# Reading a nanobody's interface with acylphosphatase

An aspartate sits on a short helix of acylphosphatase from Pseudomonadota, with a second aspartate and hydrophobic side chains beside it and an arginine-bearing loop just beyond. This surface is the target site for the nanobody examined here. All structures and binding outcomes below are computed predictions, and none has been measured.

Target sequence: MSTIVRQVTVQGRVQGVGYRAFVEYQAMKLDLEGWVRNRRDGSVEALFAGPAEAVAEIIARCRRGPSSARVTKLDEQPGSVDALDLRRPGERFSTLPTL

Starting nanobody: QVQLVESGGALVQPGGSLRLSCAASGFTISDYDMRWYRQAPGKEREWVAAIIGSRGLITYEDSVKGRFTISRDDARNTVYLQMNSLKPEDTAVYYCAAVDRNRYDPSSGGGREKHWGQGTQVTVSS

Predicted complex (target, then binder):
């Protein structure tokens, strides 16, 4: 059972529609580490760390999104454990300020 | 007060093996994310292997998966990196780092404080 770190960028109607709350909820259900944040360009950025199967699952859920969102593109790339350091102290998964 | 001391770096031939050690003092390693980084000449320091989270999840950078194994011995307060099937591209100074999972340092530009060892040189050459 392998542990991986992945970073995603999600485009579409994904801000102001409960997308980050959806992502945080799903990450907590799958017991994943990482974070999610809005970007000023309108996209949502997230980092997920955990078992490969759970990471694959949350990415699939991110492609669908909550019913209020419309995902048009999701780009996935390898992540770095250094990026986990952006999490708030004591939180396994954080919603970070817009960047 | 917080100290990390790496050892075990050496000159080895391609295909060889080395075991690096990182002895910690001034803190308990199980309270921290423990990581190995490496820095080749002229390049930025890059992550290699980590034990992350309170659950001790182990993850590796892609180029070392299957060849390197990170482990820790809580009784000795020491972290290890077993390096097998070494290649010339693995040549670098290897650093141990400790990141407090609960400590936040806003002055560090949005990251957590990392504690570093002095590094140990690994050279893979025929």
């Amino acid at each position: 059972m392998s542990t991986i770190v992945r970073q995603v960028t999600v485009q579409g109607r994904v801000q102001g529609v409960g997308y980050r709350a959806f992502v945080e909820y799903q990450a907590m259900k799958l017991d994943l580490e990482g974070w999610v944040r809005n970007r000023r360009d309108g996209s949502v950025e997230a980092l997920f760390a955990g078992p490969a199967e759970a990471v694959a699952e949350i990415i699939a859920r991110c492609r669908r999104g909550p019913s209020s969102a419309r995902v048009t593109k999701l780009d996935e790339q390898p992540g770095s454990v250094d990026a986990l350091d952006l999490r708030r102290p004591g939180e396994r998964f954080s919603t970070l300020p817009t960047l | 007060q917080v100290q990390l001391v790496e050892s075990g770096g050496a000159l080895v031939q391609p295909g060889g093996s080395l075991r690096l050690s990182c002895a910690a003092s001034g803190f308990t390693i199980s309270d921290y994310d423990m990581r190995w980084y490496r820095q080749a000449p002229g390049k930025e320091r890059e992550w290699v292997a980590a034990i992350i989270g309170s659950r001790g999840l182990i993850t590796y950078e892609d180029s070392v998966k299957g060849r390197f194994t990170i482990s820790r011995d809580d009784a000795r307060n020491t972290v290890y990196l077993q390096m097998n099937s070494l290649k010339p591209e693995d040549t670098a100074v290897y650093y141990c780092a400790a990141v407090d999972r609960n400590r936040y340092d806003p002055s560090s530009g949005g990251g957590r404080e990392k504690h570093w060892g002095q590094g140990t040189q690994v050279t893979v050459s025929s």

Numbering runs sequentially along each chain, not by an antibody scheme. The aspartate is target Asp85, which forms salt bridges with binder Arg35 and Lys114. On the same helix, Asp82 meets binder Arg35 and Tyr37, while Val81 rests against binder Arg35, Trp47 and Ala50. The binder's CDR2 reaches the target strands at Thr3, Asp31 and Glu33, and its CDR3 follows the target loop that begins at Arg87.

Each variant is made from the running best, initially the starting nanobody, and compared with it.

## CDR2 and the target strands

The first variant combines R55K with Y104R and performs about the same as the starting design in silico. Binder Arg55 forms salt bridges with target Asp31 and Glu33 and a hydrogen bond to the Asp31 backbone. Of these, lysine keeps only the Asp31 salt bridge. In CDR3, the new Arg104 still lies against target Pro89 and adds a hydrogen bond to the backbone of target Arg87. The loss and gain may cancel, or both may be minor. Neither swap is kept.

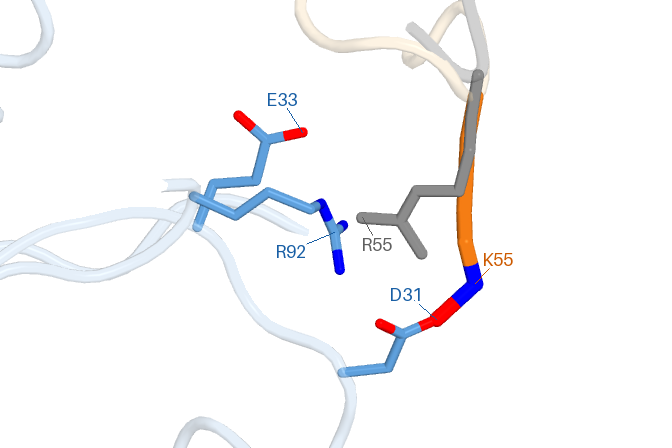
R55K near target Asp31, Glu33 and Arg92, with the old side chain in gray, the new one in orange and the target residues in blue. In every panel, a dashed line is a polar contact in that particular model; the description keeps to bonds found in a majority of the models.

G53P underperforms in silico and is dropped. Binder Gly53 only grazes target Glu33, and with proline the nanobody has no reliably predicted placement. Glycine allows backbone angles that proline forbids, so this CDR2 turn may need that freedom.

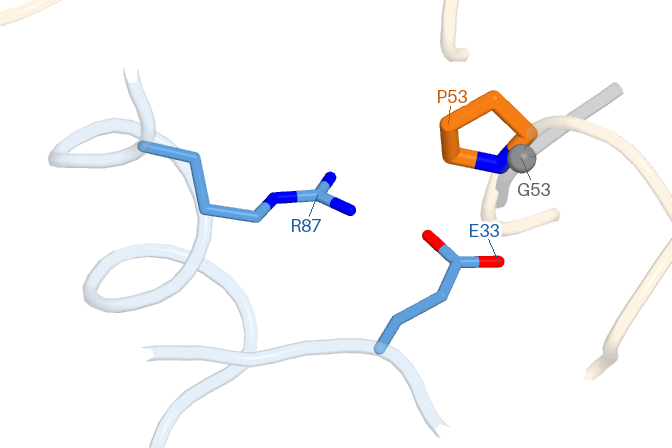
G53P beside target Glu33 and Arg87.

Next door, I52W is computed to be unfavorable and is set aside. Binder Ile52 lightly touches target Val81 and Leu84. A larger hydrophobic group could in principle fill that space, but the tryptophan variant's position on the target is uncertain. The indole is plausibly too bulky for the gap.

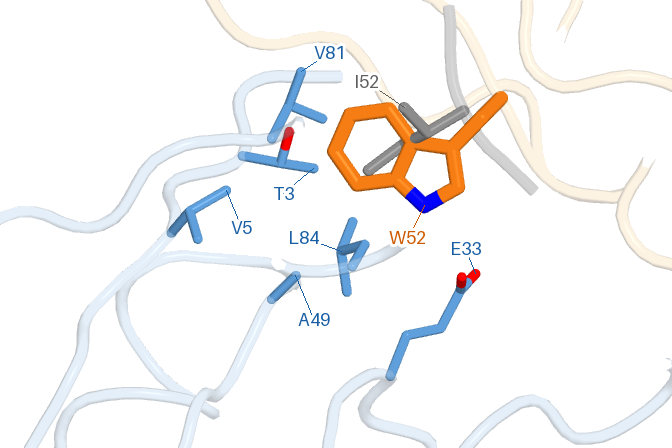
I52W among target Thr3, Val5, Glu33, Ala49, Val81 and Leu84.

## The target loop and the end of the helix

R101P and G111L, made together in CDR3, outperform the starting design in silico by a wide margin, and this variant becomes the running best. Where binder Arg101 only brushes target Pro89 and Gly90, Pro101 makes a main-chain hydrogen bond with Gly90. Proline has no amide hydrogen, so it takes part through its carbonyl, which the rigid ring may help to position. Binder Leu111 packs against target Asp85 and Leu86, whereas glycine hardly reaches Asp85.

Contacts also appear elsewhere: binder Arg35 bonds to the backbone of target Val81, and binder Ile52 and Arg55 settle against target Glu33 and Arg92, respectively. This variant alone cannot divide the credit between the swaps.

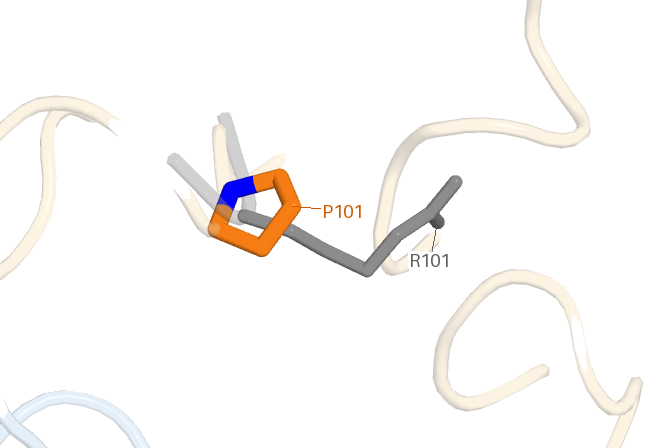
R101P, with no target residue close enough to be drawn.

In CDR1, D33S is computed to be strongly unfavorable and is discarded. Binder Asp33 lies near the like charge of target Asp85 but forms a salt bridge with target Arg87. Serine holds no steady contact, and binder Ile52 also loses its packing against target Glu33. The salt bridge appears to be worth more than the nearby repulsion costs.

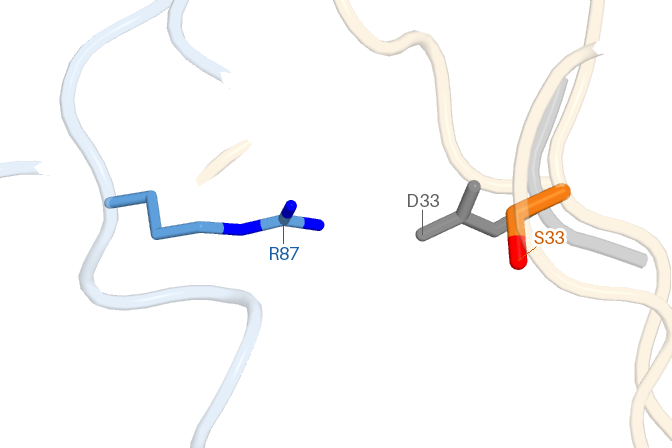
D33S beside target Arg87.

Y104P underperforms badly in silico, so tyrosine stays. Proline actually packs against target Pro89, which binder Tyr104 only skims in the running best, but binder Arg112 loses its main-chain hydrogen bond with target Asp85. Since arginine at 104 is tolerated alongside R55K, the likelier problem is proline's constraint on the CDR3 backbone, rather than the missing aromatic ring.

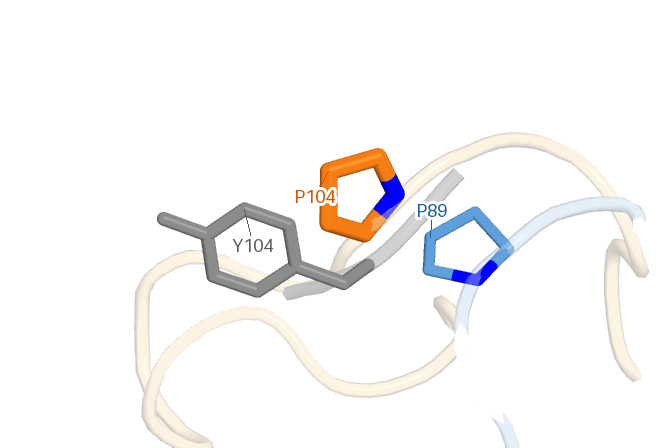
Y104P next to target Pro89.

The swap V99E is computed to be highly unfavorable and is not kept. Binder Val99 sits at the edge of contact with target Asp85, and the glutamate variant yields no dependable complex. Bringing one carboxylate close to another is a plausible cause.

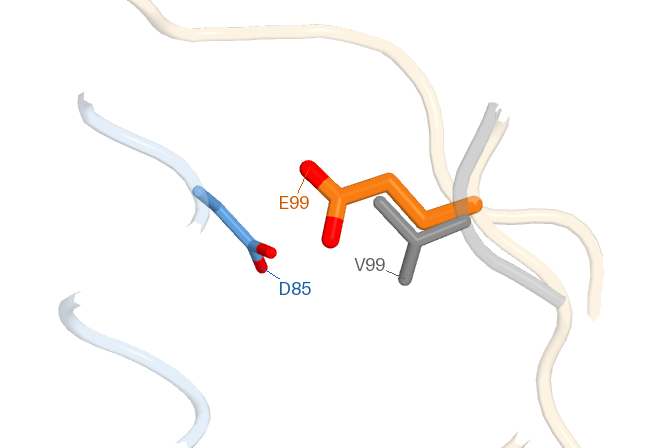
V99E laid onto the earlier design's pose, near target Asp85.

With N102S, the nanobody greatly underperforms the running best in silico, and the swap is dropped. Binder Asn102 lightly touches target Pro89 and Gly90, while serine grazes only Pro89. Farther away, binder Arg112 loses hydrogen bonds to the backbones of target Asp85 and Glu91, and binder Ile52 no longer packs against target Glu33. Asparagine may therefore support a CDR3 shape on which other contacts depend.

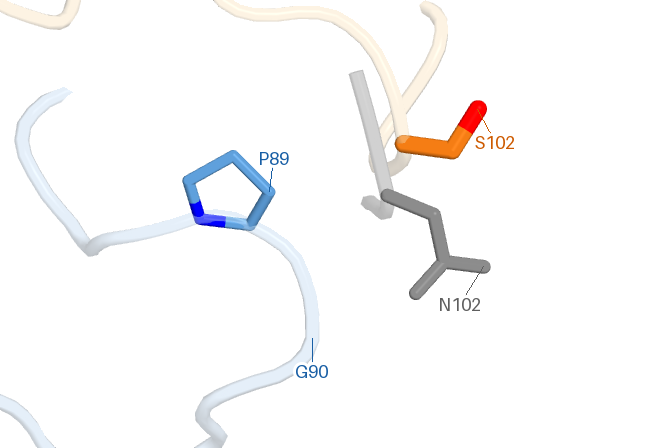
N102S near target Pro89 and Gly90.

V99K is computed to be strongly unfavorable, leaving valine in place. Lysine would complement the charge of target Asp85, yet no trustworthy binding arrangement emerges. Because both charges fare poorly at binder position 99, repulsion cannot be the whole explanation. The position probably suits a compact, nonpolar side chain better than a long, charged one.

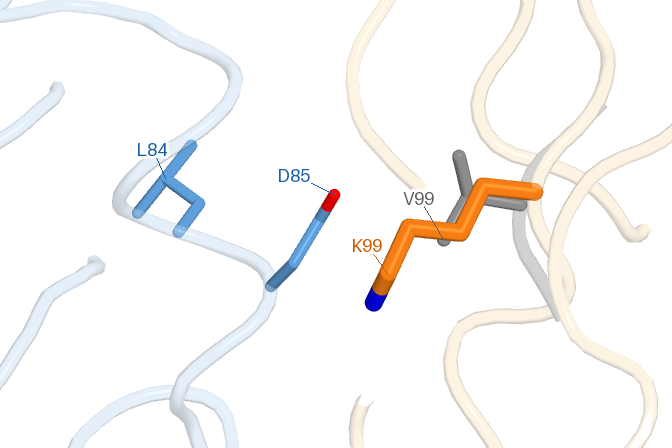
V99K beside target Leu84 and Asp85.

N102V underperforms in silico and is not carried forward. Valine brushes target Pro89 and Gly90 just as asparagine does, so the contacts do not explain the decline.

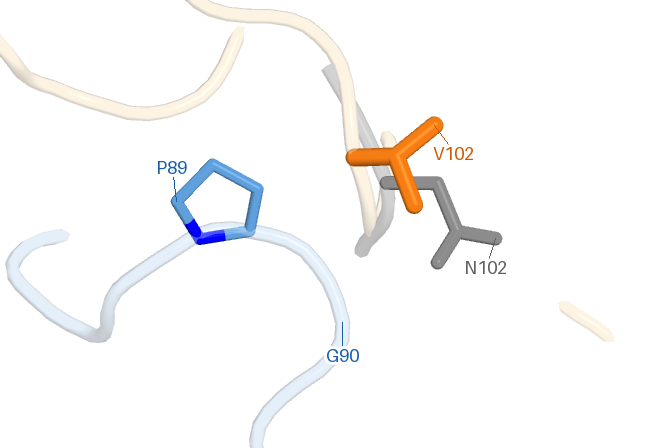
N102V near target Pro89 and Gly90.

The charge reversal R112E is computed to be very unfavorable and is rejected. Binder Arg112 packs against target Asp85 and Arg87, shares a main-chain hydrogen bond with Asp85, and bonds to the backbones of target Arg87, Arg88 and Glu91. Glutamate would remove the like-charge pairing with Arg87, but this variant cannot be placed with confidence. Its carboxylate cannot donate hydrogen bonds to backbone carbonyls as a guanidinium can, which likely matters more.

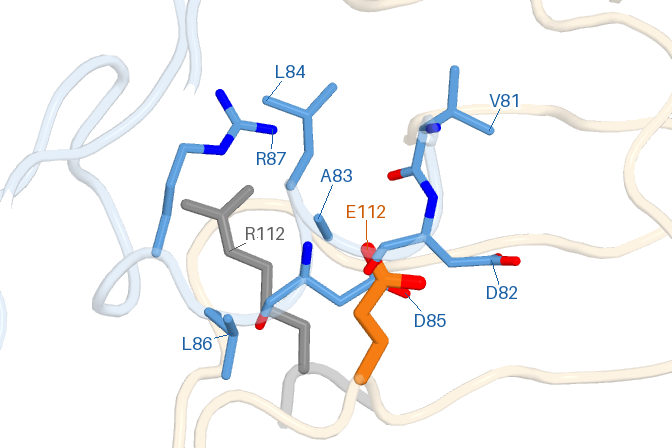
R112E laid onto the earlier design's pose, with the target stretch from Val81 to Arg87.

Together, D33R and L111F underperform severely in silico, and neither is kept. In the running best, binder Asp33 pairs with target Arg87 and binder Leu111 lies against target Asp85 and Leu86. The variant has no reliable pose to compare. An arginine facing Arg87 is a reasonable suspect, given D33S, but the phenylalanine may contribute too.

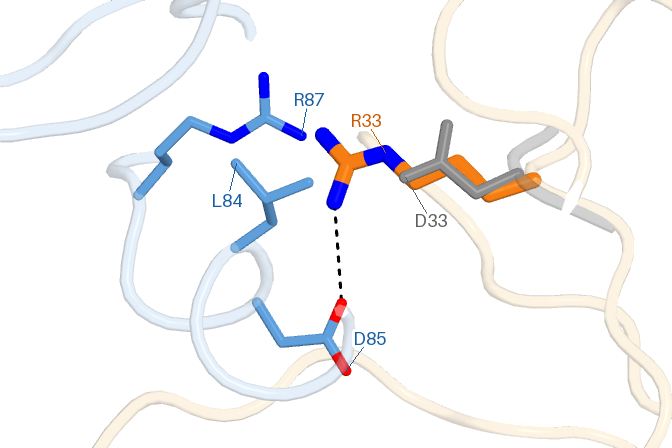
D33R with target Leu84, Asp85 and Arg87.

P101R, which restores the starting residue, is computed to be unfavorable, so proline is retained. The main-chain hydrogen bond to target Gly90 gives way to glancing contact with Pro89 and Gly90. Binder Asp33 also loses its salt bridge to target Arg87, and binder Leu111 its packing against target Asp85. With Leu111 held constant, this variant isolates a contribution from Pro101, perhaps through organizing the surrounding loop.

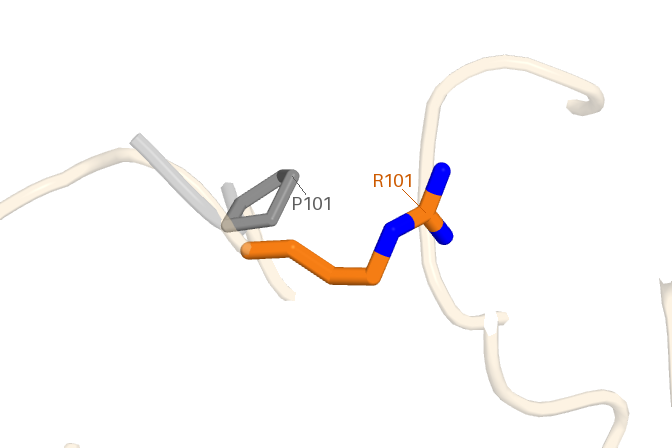
P101R, with no target residue near enough to appear.

## Across the helix and strands

The pair R35K and R55Y underperforms by a large margin in silico and is discarded. Binder Lys35 keeps the salt bridges to target Asp82 and Asp85 but loses arginine's packing and backbone hydrogen bond at target Val81. Binder Tyr55 packs against and hydrogen-bonds to target Arg92, while giving up target Asp31 and Glu33.

Binder Val99 gains packing against target Asp85, but binder Ala50 loses its packing with target Val81, and binder Thr59 its hydrogen bond to target Thr3. Either swap, or both, could account for the outcome.

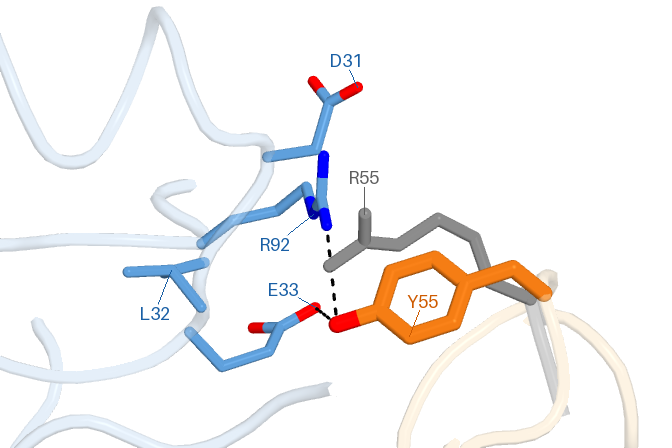
R55Y among target Asp31, Leu32, Glu33 and Arg92.

T59A with L111Y is computed to be roughly neutral, and the running best is unchanged. Binder Ala59 still packs against target Thr3, though without threonine's hydrogen bond to its backbone. Binder Tyr111 covers target Asp85 and Leu86 as leucine does. Both positions seem fairly tolerant, unless opposing effects cancel.

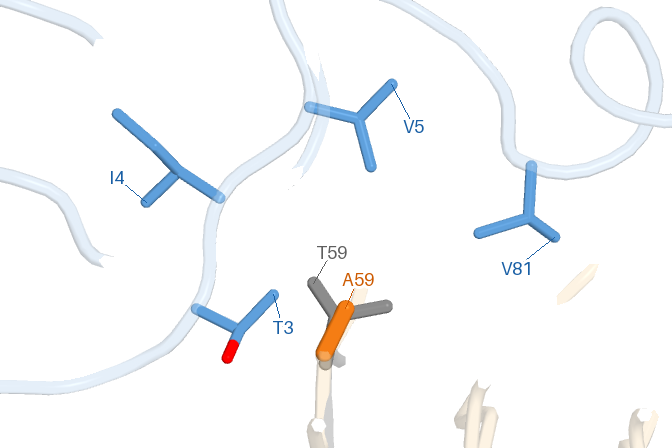
T59A near target Thr3, Ile4, Val5 and Val81.

R35L underperforms heavily in silico and is dropped. Binder Arg35 engages target Val81, Asp82 and Asp85, and with leucine there the prediction finds no convincing pose. Leucine offers hydrophobic surface but neither charge nor side-chain hydrogen bonds, which this acidic helix face appears to need.

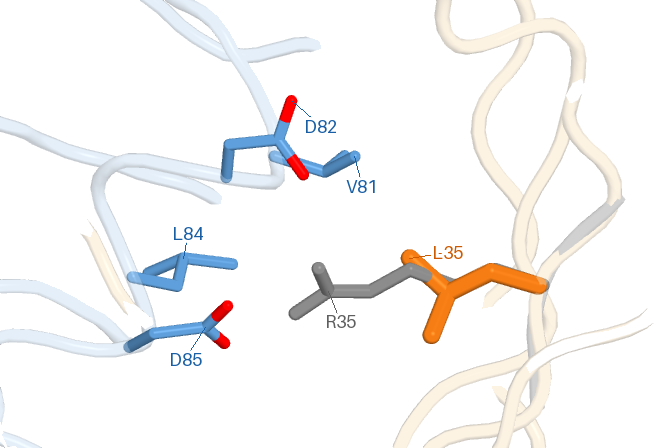
R35L laid onto the earlier design's pose, with target Val81, Asp82, Leu84 and Asp85.

## CDR3 along the loop and helix

N102W is computed to be strongly unfavorable and is set aside. The light contact of binder Asn102 with target Pro89 and Gly90 gives way to an uncertain complex. Bulk may play a part, but serine and valine also lose ground here. Taken together, they suggest that asparagine's particular shape and polarity help to hold CDR3.

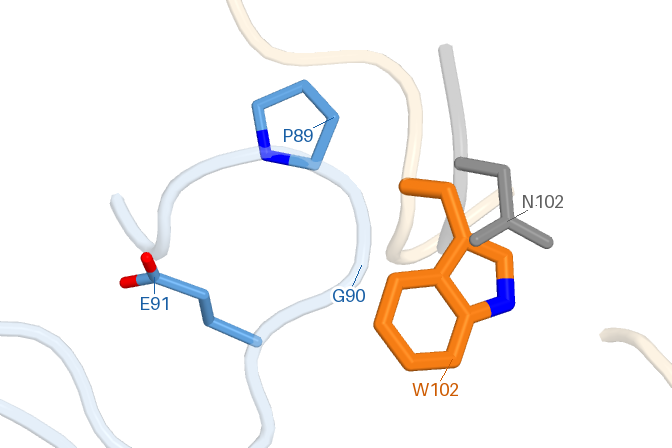
N102W laid onto the earlier design's pose, near target Pro89, Gly90 and Glu91.

Combining S54R in CDR2 with P101F gives a variant that greatly underperforms in silico and is not kept. Binder Ser54 only just reaches target Arg92, while binder Pro101 bonds to target Gly90, and the new contacts cannot be predicted reliably. Repulsion from Arg92 and loss of the proline's rigidity are both possible causes.

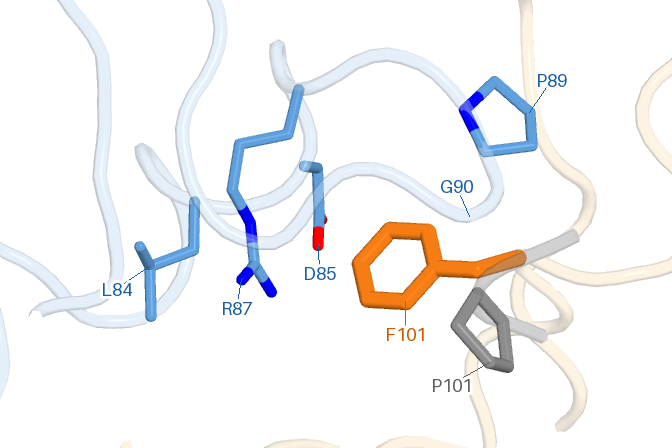
P101F with target Leu84, Asp85, Arg87, Pro89 and Gly90.

L111V outperforms the running best in silico and takes its place. Valine only grazes target Asp85 and Leu86, where leucine packs against them. However, binder Val99 now packs against target Asp85, and binder Tyr104 against target Arg88. The smaller, branched side chain may let CDR3 seat differently, trading local contact for contact elsewhere. Simple crowding is a less likely explanation, since tyrosine is tolerated here alongside T59A.

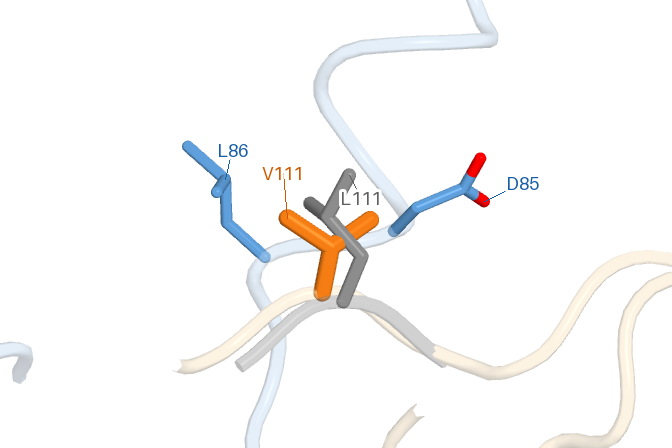
L111V beside target Asp85 and Leu86.

## The whole interface

The best design overall carries R101P and G111V relative to the starting nanobody. It far outperforms that design in silico, and its interface is predicted with confidence.

Final nanobody: QVQLVESGGALVQPGGSLRLSCAASGFTISDYDMRWYRQAPGKEREWVAAIIGSRGLITYEDSVKGRFTISRDDARNTVYLQMNSLKPEDTAVYYCAAVDPNRYDPSSGGVREKHWGQGTQVTVSS

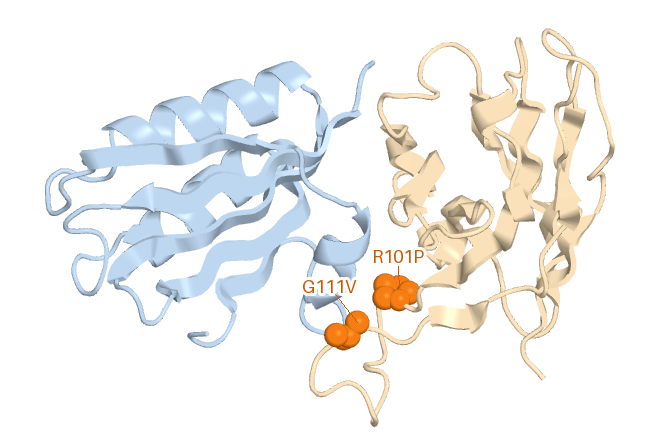
The whole final complex, with the target in pale blue, the binder in pale orange and the side chains that differ from the start as orange spheres.

Against this target, the predictions favor a binder that meets the acidic helix with positive charge and the following loop with hydrogen bonds to its backbone. Binder Arg35 and Lys114 pair with target Asp82 and Asp85, binder Arg112 bonds along the loop, and binder Asp33 answers target Arg87. Binder Tyr37, Trp47, Ala50 and Leu57 add contacts at target Asp82, Val81 and Thr3, though they, like Lys114, are never varied.

Around that core, the predictions favor residues that seem to shape the binder's loops: glycine at 53, proline at 101 and asparagine at 102. They also favor modest aliphatic side chains, with isoleucine at 52 and valine at 99 and 111. Paired swaps suggest some room for lysine at 55, alanine at 59 and arginine at 104.

The binder changes to avoid, by these predictions, are removing or reversing the charge at 33, 35 or 112, adding a charge at 99, placing tryptophan at 52 or 102, and putting proline at 53 or 104. A residue with little target contact is not necessarily free to change, because the computed effect of a swap often reaches across the interface.